Scientist: The target is a DNA alkylation repair enzyme: MANQIISDIRQALIDSADEKTKAGSDRYHKPGEAPKVHGVRMGEVSKIGKYGLQQIKHLPKQKIFDLCEELWKSGYLEEAVIACTWAESLHKQFEPADFKIFEHWVYDYLTNWADTDTLCNHTIGEFVMMYPEYISELKKWAKSEKRLVRRAAAVTLIIPARKGMFLKDVFEIADILLLDKDDLVQKGYGWVLKAASMSESTAASKKADPEIRKKHLNAVFNYVMSKKSVMPRTAFRYAIEKMPADLRAEAMKK

The starting nanobody, numbered sequentially like the target, is: AVQLQASGGGFVQPGGSLRLSCAASGFTDSIFGMGWFRQAPGKEREFVSYIYVIIGIAYYEDSVKGRFTISRDNSKNTVYLQMNSLRAEDTATYYCAAKHRSSTKRLEFGYWGQGTQVTVSS

Predicted structure:
Amino acid sequence: MANQIISDIRQALIDSADEKTKAGSDRYHKPGEAPKVHGVRMGEVSKIGKYGLQQIKHLPKQKIFDLCEELWKSGYLEEAVIACTWAESLHKQFEPADFKIFEHWVYDYLTNWADTDTLCNHTIGEFVMMYPEYISELKKWAKSEKRLVRRAAAVTLIIPARKGMFLKDVFEIADILLLDKDDLVQKGYGWVLKAASMSESTAASKKADPEIRKKHLNAVFNYVMSKKSVMPRTAFRYAIEKMPADLRAEAMKK
Amino acid sequence: AVQLQASGGGFVQPGGSLRLSCAASGFTDSIFGMGWFRQAPGKEREFVSYIYVIIGIAYYEDSVKGRFTISRDNSKNTVYLQMNSLRAEDTATYYCAAKHRSSTKRLEFGYWGQGTQVTVSS
């Protein structure tokens, strides 16, 4: 039964593939870094994942994680997306011990920035909001020899940072990654700094709080200006991208 | 071996409805999905609808979307095609087909039924 669902998911992906989608997947990646894909539009991937989840959602959490790992093992981006969807659906059942499973996926299965961001932004991002003590493990990831593990350290905090959480840890991770020469790592930590600068609230409210926004914006601005002489231009540009025009102009001064 | 028995065809006026059934028998555990194809005289066989037996996702050819609904009763190993708002161009022999789980080729159906005639005429 369990292996049957994975086989059926793969066959449904194969059936839904088209050459135009497959060919177009390369344009978002540097040459040689494009993900392995079946060639399925993400709307259809999401549909296949949701329907597949309905067939297995009665299973214990660990059984569902085992199925997620079988999807990860294929190396296909669409299957990684489905695995992340299934894992995230279990967020109310997350326990501290589950970190080992997510860390295993980060170290052993990431092959491109798309699968990295998918896993880290939502699934692991949700986990660390529930169990903030594991942010110390992200700081170890930031020192990894594997470029995508270093990127994962930063991008895991994007959603929490957008919610105004963990600002000190965002700066600490940025400090660890500050002089990283890798383009994807620079973009990763630049992106989390941008997200922190845009935070308007820590409450579940649609209404912006200008005082919170101003506080977080100023903190990020001061951080990047204090690092301006050494921060790679890629990361710096990402970090200031959404700041008000006057602050961006000041940041860009020579 | 798997056998597919299609039924429910007939004569109907434009705007009318028909419900086709396809019952699978034999080694039905080997079936990954089931669907419908149709062939009008002098034309190539064309895809109509398909459903995955476990996942339950259904697909439709563009000209039948919104008018046809495929469904499956897993307890009976049967799929149904509810055809509403029928048009003259829907006139064809309708074939039930099934894809076995061991298939590695995207568009190959290993099992075919005998077909049932649908005629839409004023």
């Amino acid at each position: 039964m369990a292996n049957q669902i994975i086989s059926d998911i793969r066959q449904a992906l194969i059936d839904s593939a088209d050459e135009k989608t497959k060919a177009g997947s390369d344009r978002y990646h540097k040459p040689g870094e494009a993900p392995k894909v079946h060639g399925v539009r993400m709307g259809e991937v999401s549909k296949i994942g949701k329907y597949g989840l309905q067939q297995i959602k009665h299973l214990p959490k660990q059984k569902i994680f085992d199925l997620c790992e079988e999807l990860w093992k294929s190396g296909y981006l669409e299957e990684a997306v489905i695995a992340c969807t299934w894992a995230e659906s279990l967020h109310k059942q997350f326990e501290p011990a589950d970190f080992k499973i997510f860390e295993h996926w980060v170290y052993d299965y990431l092959t491109n920035w798309a699968d990295t961001d998918t896993l880290c932004n939502h699934t692991i991002g949700e986990f660390v909001m529930m169990y903030p003590e594991y942010i110390s493990e992200l700081k170890k990831w930031a020192k990894s020899e594997k470029r995508l593990v270093r990127r994962a350290a930063a991008v895991t905090l994007i959603i929490p940072a957008r919610k105004g959480m963990f600002l000190k840890d965002v700066f600490e991770i940025a400090d660890i990654l500050l002089l990283d020469k890798d383009d994807l790592v620079q973009k990763g930590y630049g992106w989390v700094l941008k997200a922190a600068s845009m935070s308007e609230s820590t409450a579940a409210s649609k209404k912006a709080d200008p005082e919170i926004r101003k506080k977080h914006l100023n903190a990020v601005f001061n951080y990047v200006m204090s690092k301006k002489s050494v921060m790679p231009r890629t990361a710096f540009r990402y970090a200031i991208e959404k700041m008000p025009a006057d602050l961006r102009a000041e940041a860009m001064k020579k | 071996a798997v056998q597919l028995q299609a039924s429910g065809g007939g004569f109907v006026q434009p705007g009318g409805s028909l419900r086709l059934s396809c019952a699978a028998s034999g080694f039905t555990d080997s079936i990954f999905g089931m669907g419908w194809f149709r062939q009008a005289p002098g034309k190539e066989r064309e895809f109509v609808s398909y459903i995955y037996v476990i996942i339950g996702i259904a697909y439709y050819e563009d000209s039948v979307k919104g008018r046809f609904t495929i469904s499956r009763d897993n307890s009976k190993n049967t799929v149904y095609l509810q055809m509403n708002s029928l048009r003259a161009e829907d006139t064809a022999t309708y074939y039930c087909a099934a894809k076995h789980r061991s298939s590695t080729k995207r568009l190959e159906f290993g099992y075919w039924g005998q077909g049932t005639q649908v005629t839409v005429s004023s």

All structures and binding outcomes here are computed predictions, not measurements.

Should I prioritize changing the binder's isoleucine 54 to phenylalanine?

Colleague: There is no particular reason to; predicted binding is about the same. In CDR2, Ile54 rests against the target's Asp8. The larger ring also reaches target Ile5 and Gln55, but the wider contact brings no clear benefit. The starting design remains the parent, the best so far and the basis for the next substitution.

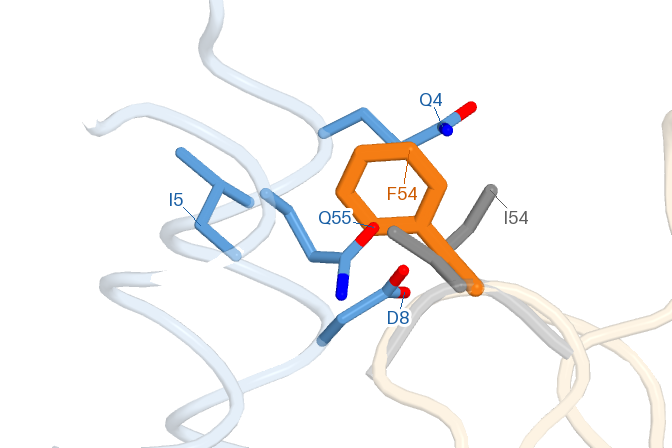
Isoleucine 54 (gray) to phenylalanine (orange), with target Gln4, Ile5, Asp8 and Gln55 in blue. Throughout, dashed lines are the polar contacts of just the one model drawn; the discussion ignores those that don't recur across predictions.

Scientist: What is the consequence of lysine 99 to glutamate?

Colleague: A steep predicted decline. Lys99, in CDR3, forms a salt bridge with target Asp15, and with glutamate the binder has no reliable placement. Two negative charges facing each other probably turn attraction into repulsion. The parent stays.

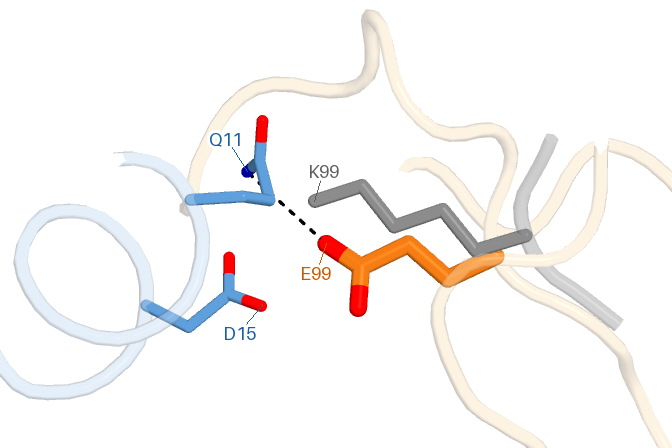
Lysine 99 to glutamate, with target Gln11 and Asp15.

Scientist: Does tyrosine 52 to asparagine retain, exceed or fall short of the parent's binding?

Colleague: It is predicted to roughly retain it. Tyr52, in CDR2, lies against target Ala12 and Asp15 and hydrogen-bonds to the latter, whereas asparagine only grazes Ala12. Neighbours seem to compensate: binder Tyr50 gains a hydrogen bond to Asp15, and binder Tyr59 switches its own from target Glu44 to Ser16. The substitution is not carried forward.

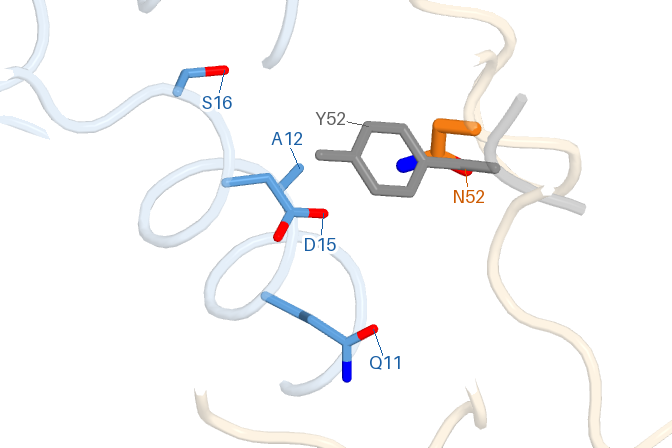
Tyrosine 52 to asparagine, with target Gln11, Ala12, Asp15 and Ser16.

Scientist: Is isoleucine 55 to asparagine, together with isoleucine 57 to tyrosine, an upgrade or a downgrade?

Colleague: A large predicted downgrade. Both sit in CDR2. Ile55 lightly brushes a largely nonpolar target patch that includes Ile5, Ile9, Ala12 and Ile48, while Ile57 leans on target Lys47, Ile48 and Tyr51. This design yields no convincing complex and is dropped. A polar amide may suit that patch poorly, or tyrosine may be too bulky, but the effects cannot be separated.

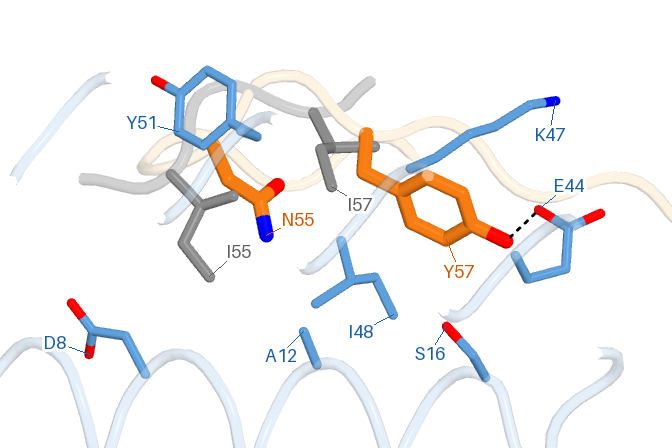
Isoleucine 55 to asparagine and isoleucine 57 to tyrosine, with target residues including Asp8, Ala12, Lys47, Ile48 and Tyr51.

Scientist: When choosing binders to make, should I prioritize glycine 56 to phenylalanine plus tyrosine 59 to asparagine?

Colleague: No, predicted binding falls sharply. In the parent's CDR2, Gly56 just skims target Tyr51, and Tyr59 hydrogen-bonds to target Glu44. With both replaced, no dependable binding arrangement emerges. Crowding or backbone strain at 56 could be responsible, as could losing the bond at 59. The parent is unchanged.

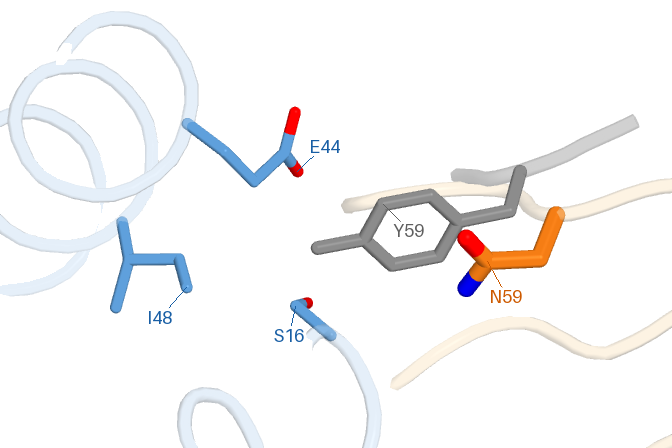
Tyrosine 59 to asparagine, with target Ser16, Glu44 and Ile48.

Scientist: How would you sum up isoleucine 54 to leucine?

Colleague: A predicted improvement. Where isoleucine meets only the target's Asp8, leucine also lies against Met1, Gln4 and Ile5. The two side chains are the same size, but leucine branches farther from the backbone. Since phenylalanine also widens contact without helping, shape seems to matter more than bulk at this end of the target helix. This design becomes the parent.

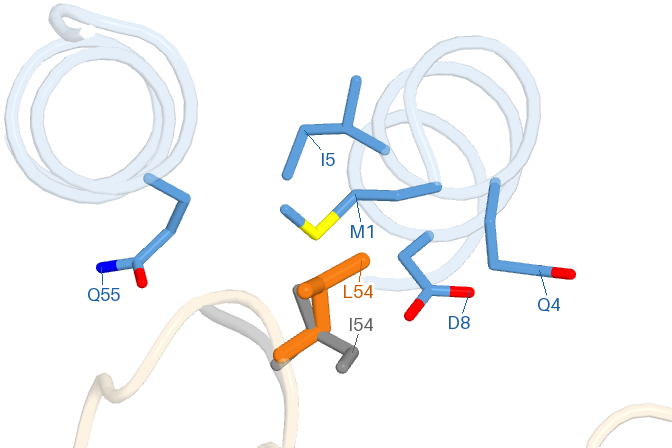
Isoleucine 54 to leucine, with target Met1, Gln4, Ile5, Asp8 and Gln55.

Scientist: Does tyrosine 52 to glutamate match, exceed or fall short of this new parent?

Colleague: Its predicted binding falls short. Glutamate keeps the contact with target Ala12, but replaces tyrosine's hydrogen bond to Asp15 with a nearby like charge. Binder Leu54 also loses its hold on target Gln4, Ile5 and Asp8, and new contacts from binder Phe32, Tyr50 and Tyr59 do not make up the difference. Because neutral asparagine is tolerated here, repulsion is the likelier cause than losing the ring. Tyr52 stays.

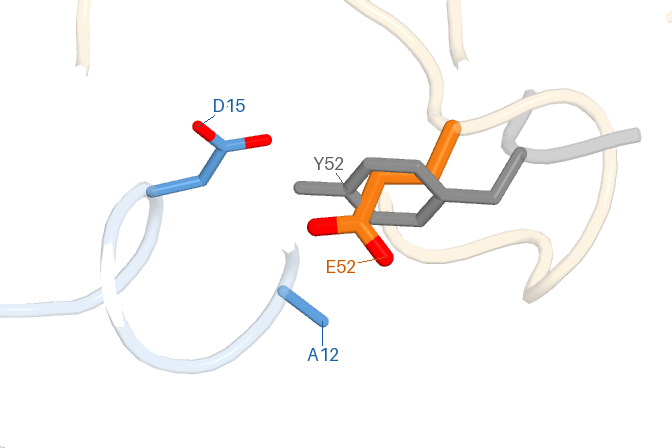
Tyrosine 52 to glutamate, with target Ala12 and Asp15.

Scientist: Is lysine 99 to arginine an upgrade or a downgrade?

Colleague: A large upgrade in predicted binding. Both residues form a salt bridge with target Asp15, so the contacts alone do not explain the size of the gain. Arginine's flat guanidinium group can engage both oxygens of a carboxylate and reaches slightly farther, which may give better geometry. Arg99 joins Leu54 in the parent.

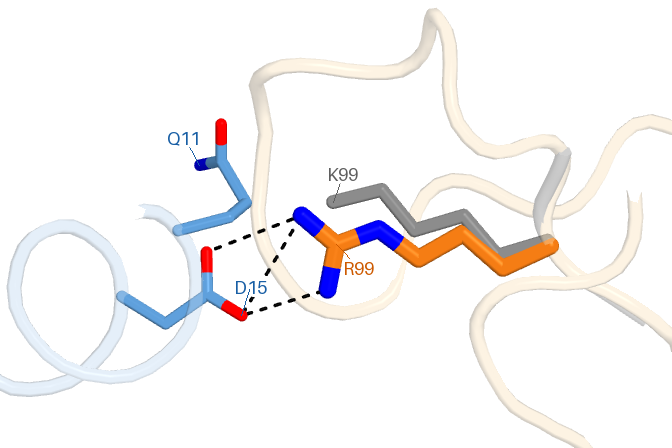
Lysine 99 to arginine, with target Gln11 and Asp15.

Scientist: Does isoleucine 57 to leucine deserve priority?

Colleague: Yes, predicted binding rises. Leucine sits against the same target residues as isoleucine: Lys47, Ile48 and Tyr51. Their hydrocarbon portions suit a nonpolar partner, and leucine's branching may fit them more comfortably, though the unchanged contacts cannot confirm that. Leu57 is carried forward.

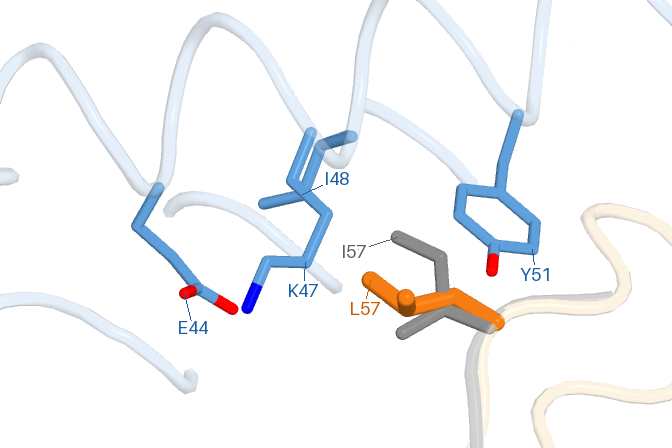
Isoleucine 57 to leucine, with target Glu44, Lys47, Ile48 and Tyr51.

Scientist: Briefly, what follows from glycine 33 to alanine combined with isoleucine 55 to leucine?

Colleague: An improvement in computed binding. In the current parent, Ile55 contacts target Asp8, Ile9 and Tyr51. Leucine trades Tyr51 for Ile5 and keeps the backbone hydrogen bond to target Gln55. Binder position 33, in CDR1, has no consistent contact before or after, although alanine could stiffen the loop. Neither substitution can be credited alone, and both enter the parent.

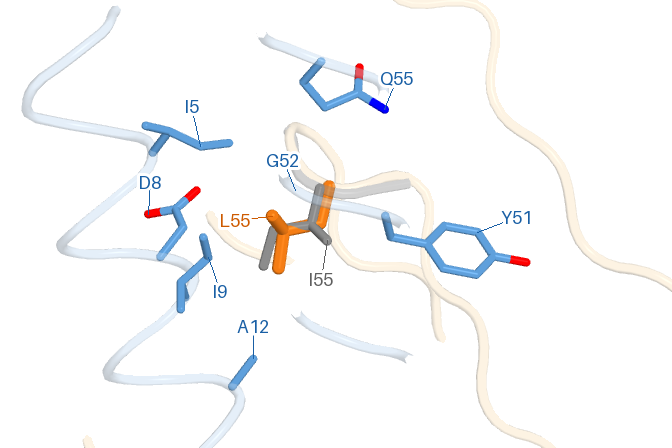
Isoleucine 55 to leucine, with target residues including Ile5, Asp8, Ile9, Tyr51 and Gln55.

Scientist: Does leucine 55 to histidine retain, exceed or fall short of that design's binding?

Colleague: It is predicted to fall far short. Leu55 nestles against target Ile5, Asp8 and Ile9, whereas the histidine design cannot be placed with confidence. A rigid, polar ring probably fits badly beside those isoleucines. That agrees with the decline of the design containing Asn55, and here the position is changed on its own. Leu55 stays.

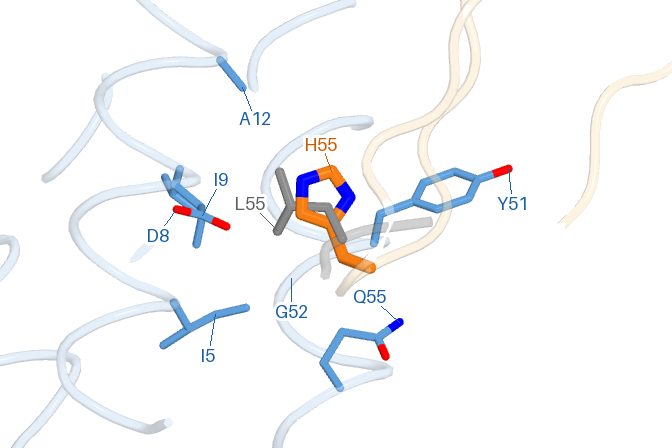
Leucine 55 to histidine, overlaid on the parent's pose, with target residues including Ile5, Asp8, Ile9 and Gln55.

Scientist: Would arginine 99 to histidine be an upgrade or a downgrade?

Colleague: A predicted downgrade. Histidine touches target Gln11 but gives up the salt bridge to Asp15, probably because it is shorter and mostly uncharged. Binder Leu54 also loses target Met1. Contacts gained elsewhere, including a backbone hydrogen bond between binder Lys105 and target Gln11, do not compensate, so the parent keeps arginine.

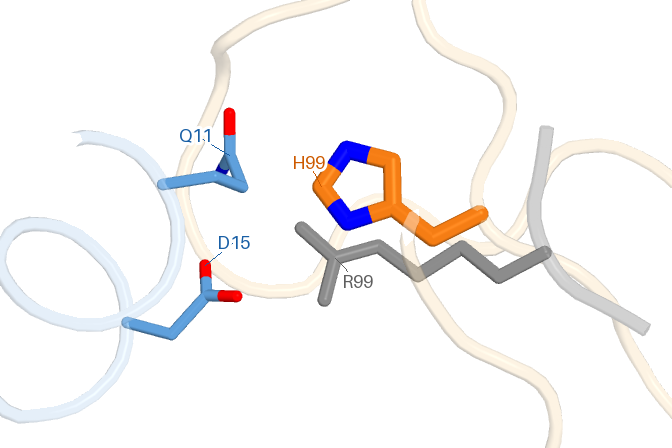
Arginine 99 to histidine, with target Gln11 and Asp15.

Scientist: Should I prioritize leucine 57 to lysine along with arginine 101 to lysine?

Colleague: No, binding is expected to fall. Lys57 keeps leucine's contacts and adds a salt bridge to target Glu44. In CDR3, however, Arg101 lies against target Gln4 and pairs with Asp8, while Lys101 only hydrogen-bonds to Gln4. Binder Thr104 gains a backbone hydrogen bond to target Gln11. Losing the Asp8 bridge, or partly burying a charge at 57, may outweigh the gains, but the design does not distinguish these. Neither substitution is kept.

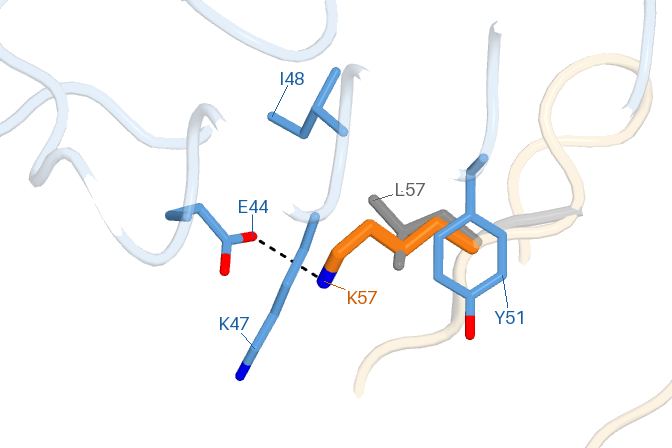
Leucine 57 to lysine, with target Glu44, Lys47, Ile48 and Tyr51.

Scientist: In short, what is the effect of tyrosine 59 to asparagine by itself?

Colleague: Essentially none on predicted binding. Tyr59 rests on target Glu44 and hydrogen-bonds to it, while asparagine makes no lasting contact, so that interaction appears dispensable. This points to phenylalanine at 56 as the trouble in the earlier paired design, although that has a different parent. The current parent stands.

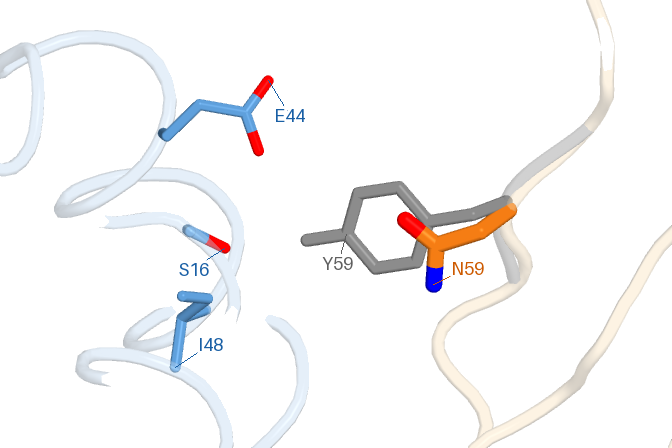
Tyrosine 59 to asparagine, with target Ser16, Glu44 and Ile48.

Scientist: Which design is best overall?

Colleague: The one combining glycine 33 to alanine, isoleucines 54, 55 and 57 to leucine, and lysine 99 to arginine. Its interface is confidently modelled, and it is predicted to bind far better than the start.

Its sequence is: AVQLQASGGGFVQPGGSLRLSCAASGFTDSIFAMGWFRQAPGKEREFVSYIYVLLGLAYYEDSVKGRFTISRDNSKNTVYLQMNSLRAEDTATYYCAARHRSSTKRLEFGYWGQGTQVTVSS

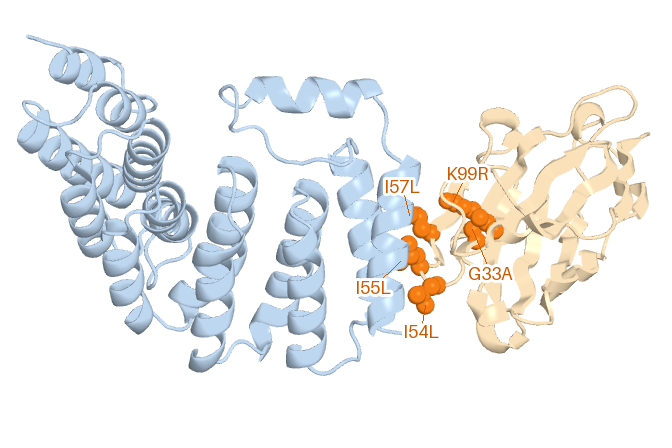
The whole final complex, with the target pale blue, the binder pale orange and side chains that differ from the start as orange spheres.

Scientist: What does this target want from a binder?

Colleague: The predictions favor nonpolar CDR2 side chains against the target's helices and positive CDR3 side chains at its aspartates. Leucine suits binder position 54 near the target's N-terminus, 55 beside Ile5 and Ile9, and 57 against Lys47, Ile48 and Tyr51, though the gain at 55 comes paired with binder Ala33. Arginine is favored at 99 for target Asp15 and, less certainly, at 101 for Asp8.

Binder Phe32 and Arg106 add contacts but are untested, while Tyr52 and Tyr59 each tolerate asparagine. The predictions argue against negative charge at 52 or 99 near target Asp15, histidine at 99, polar side chains at 55 and, more tentatively, bulk at 56.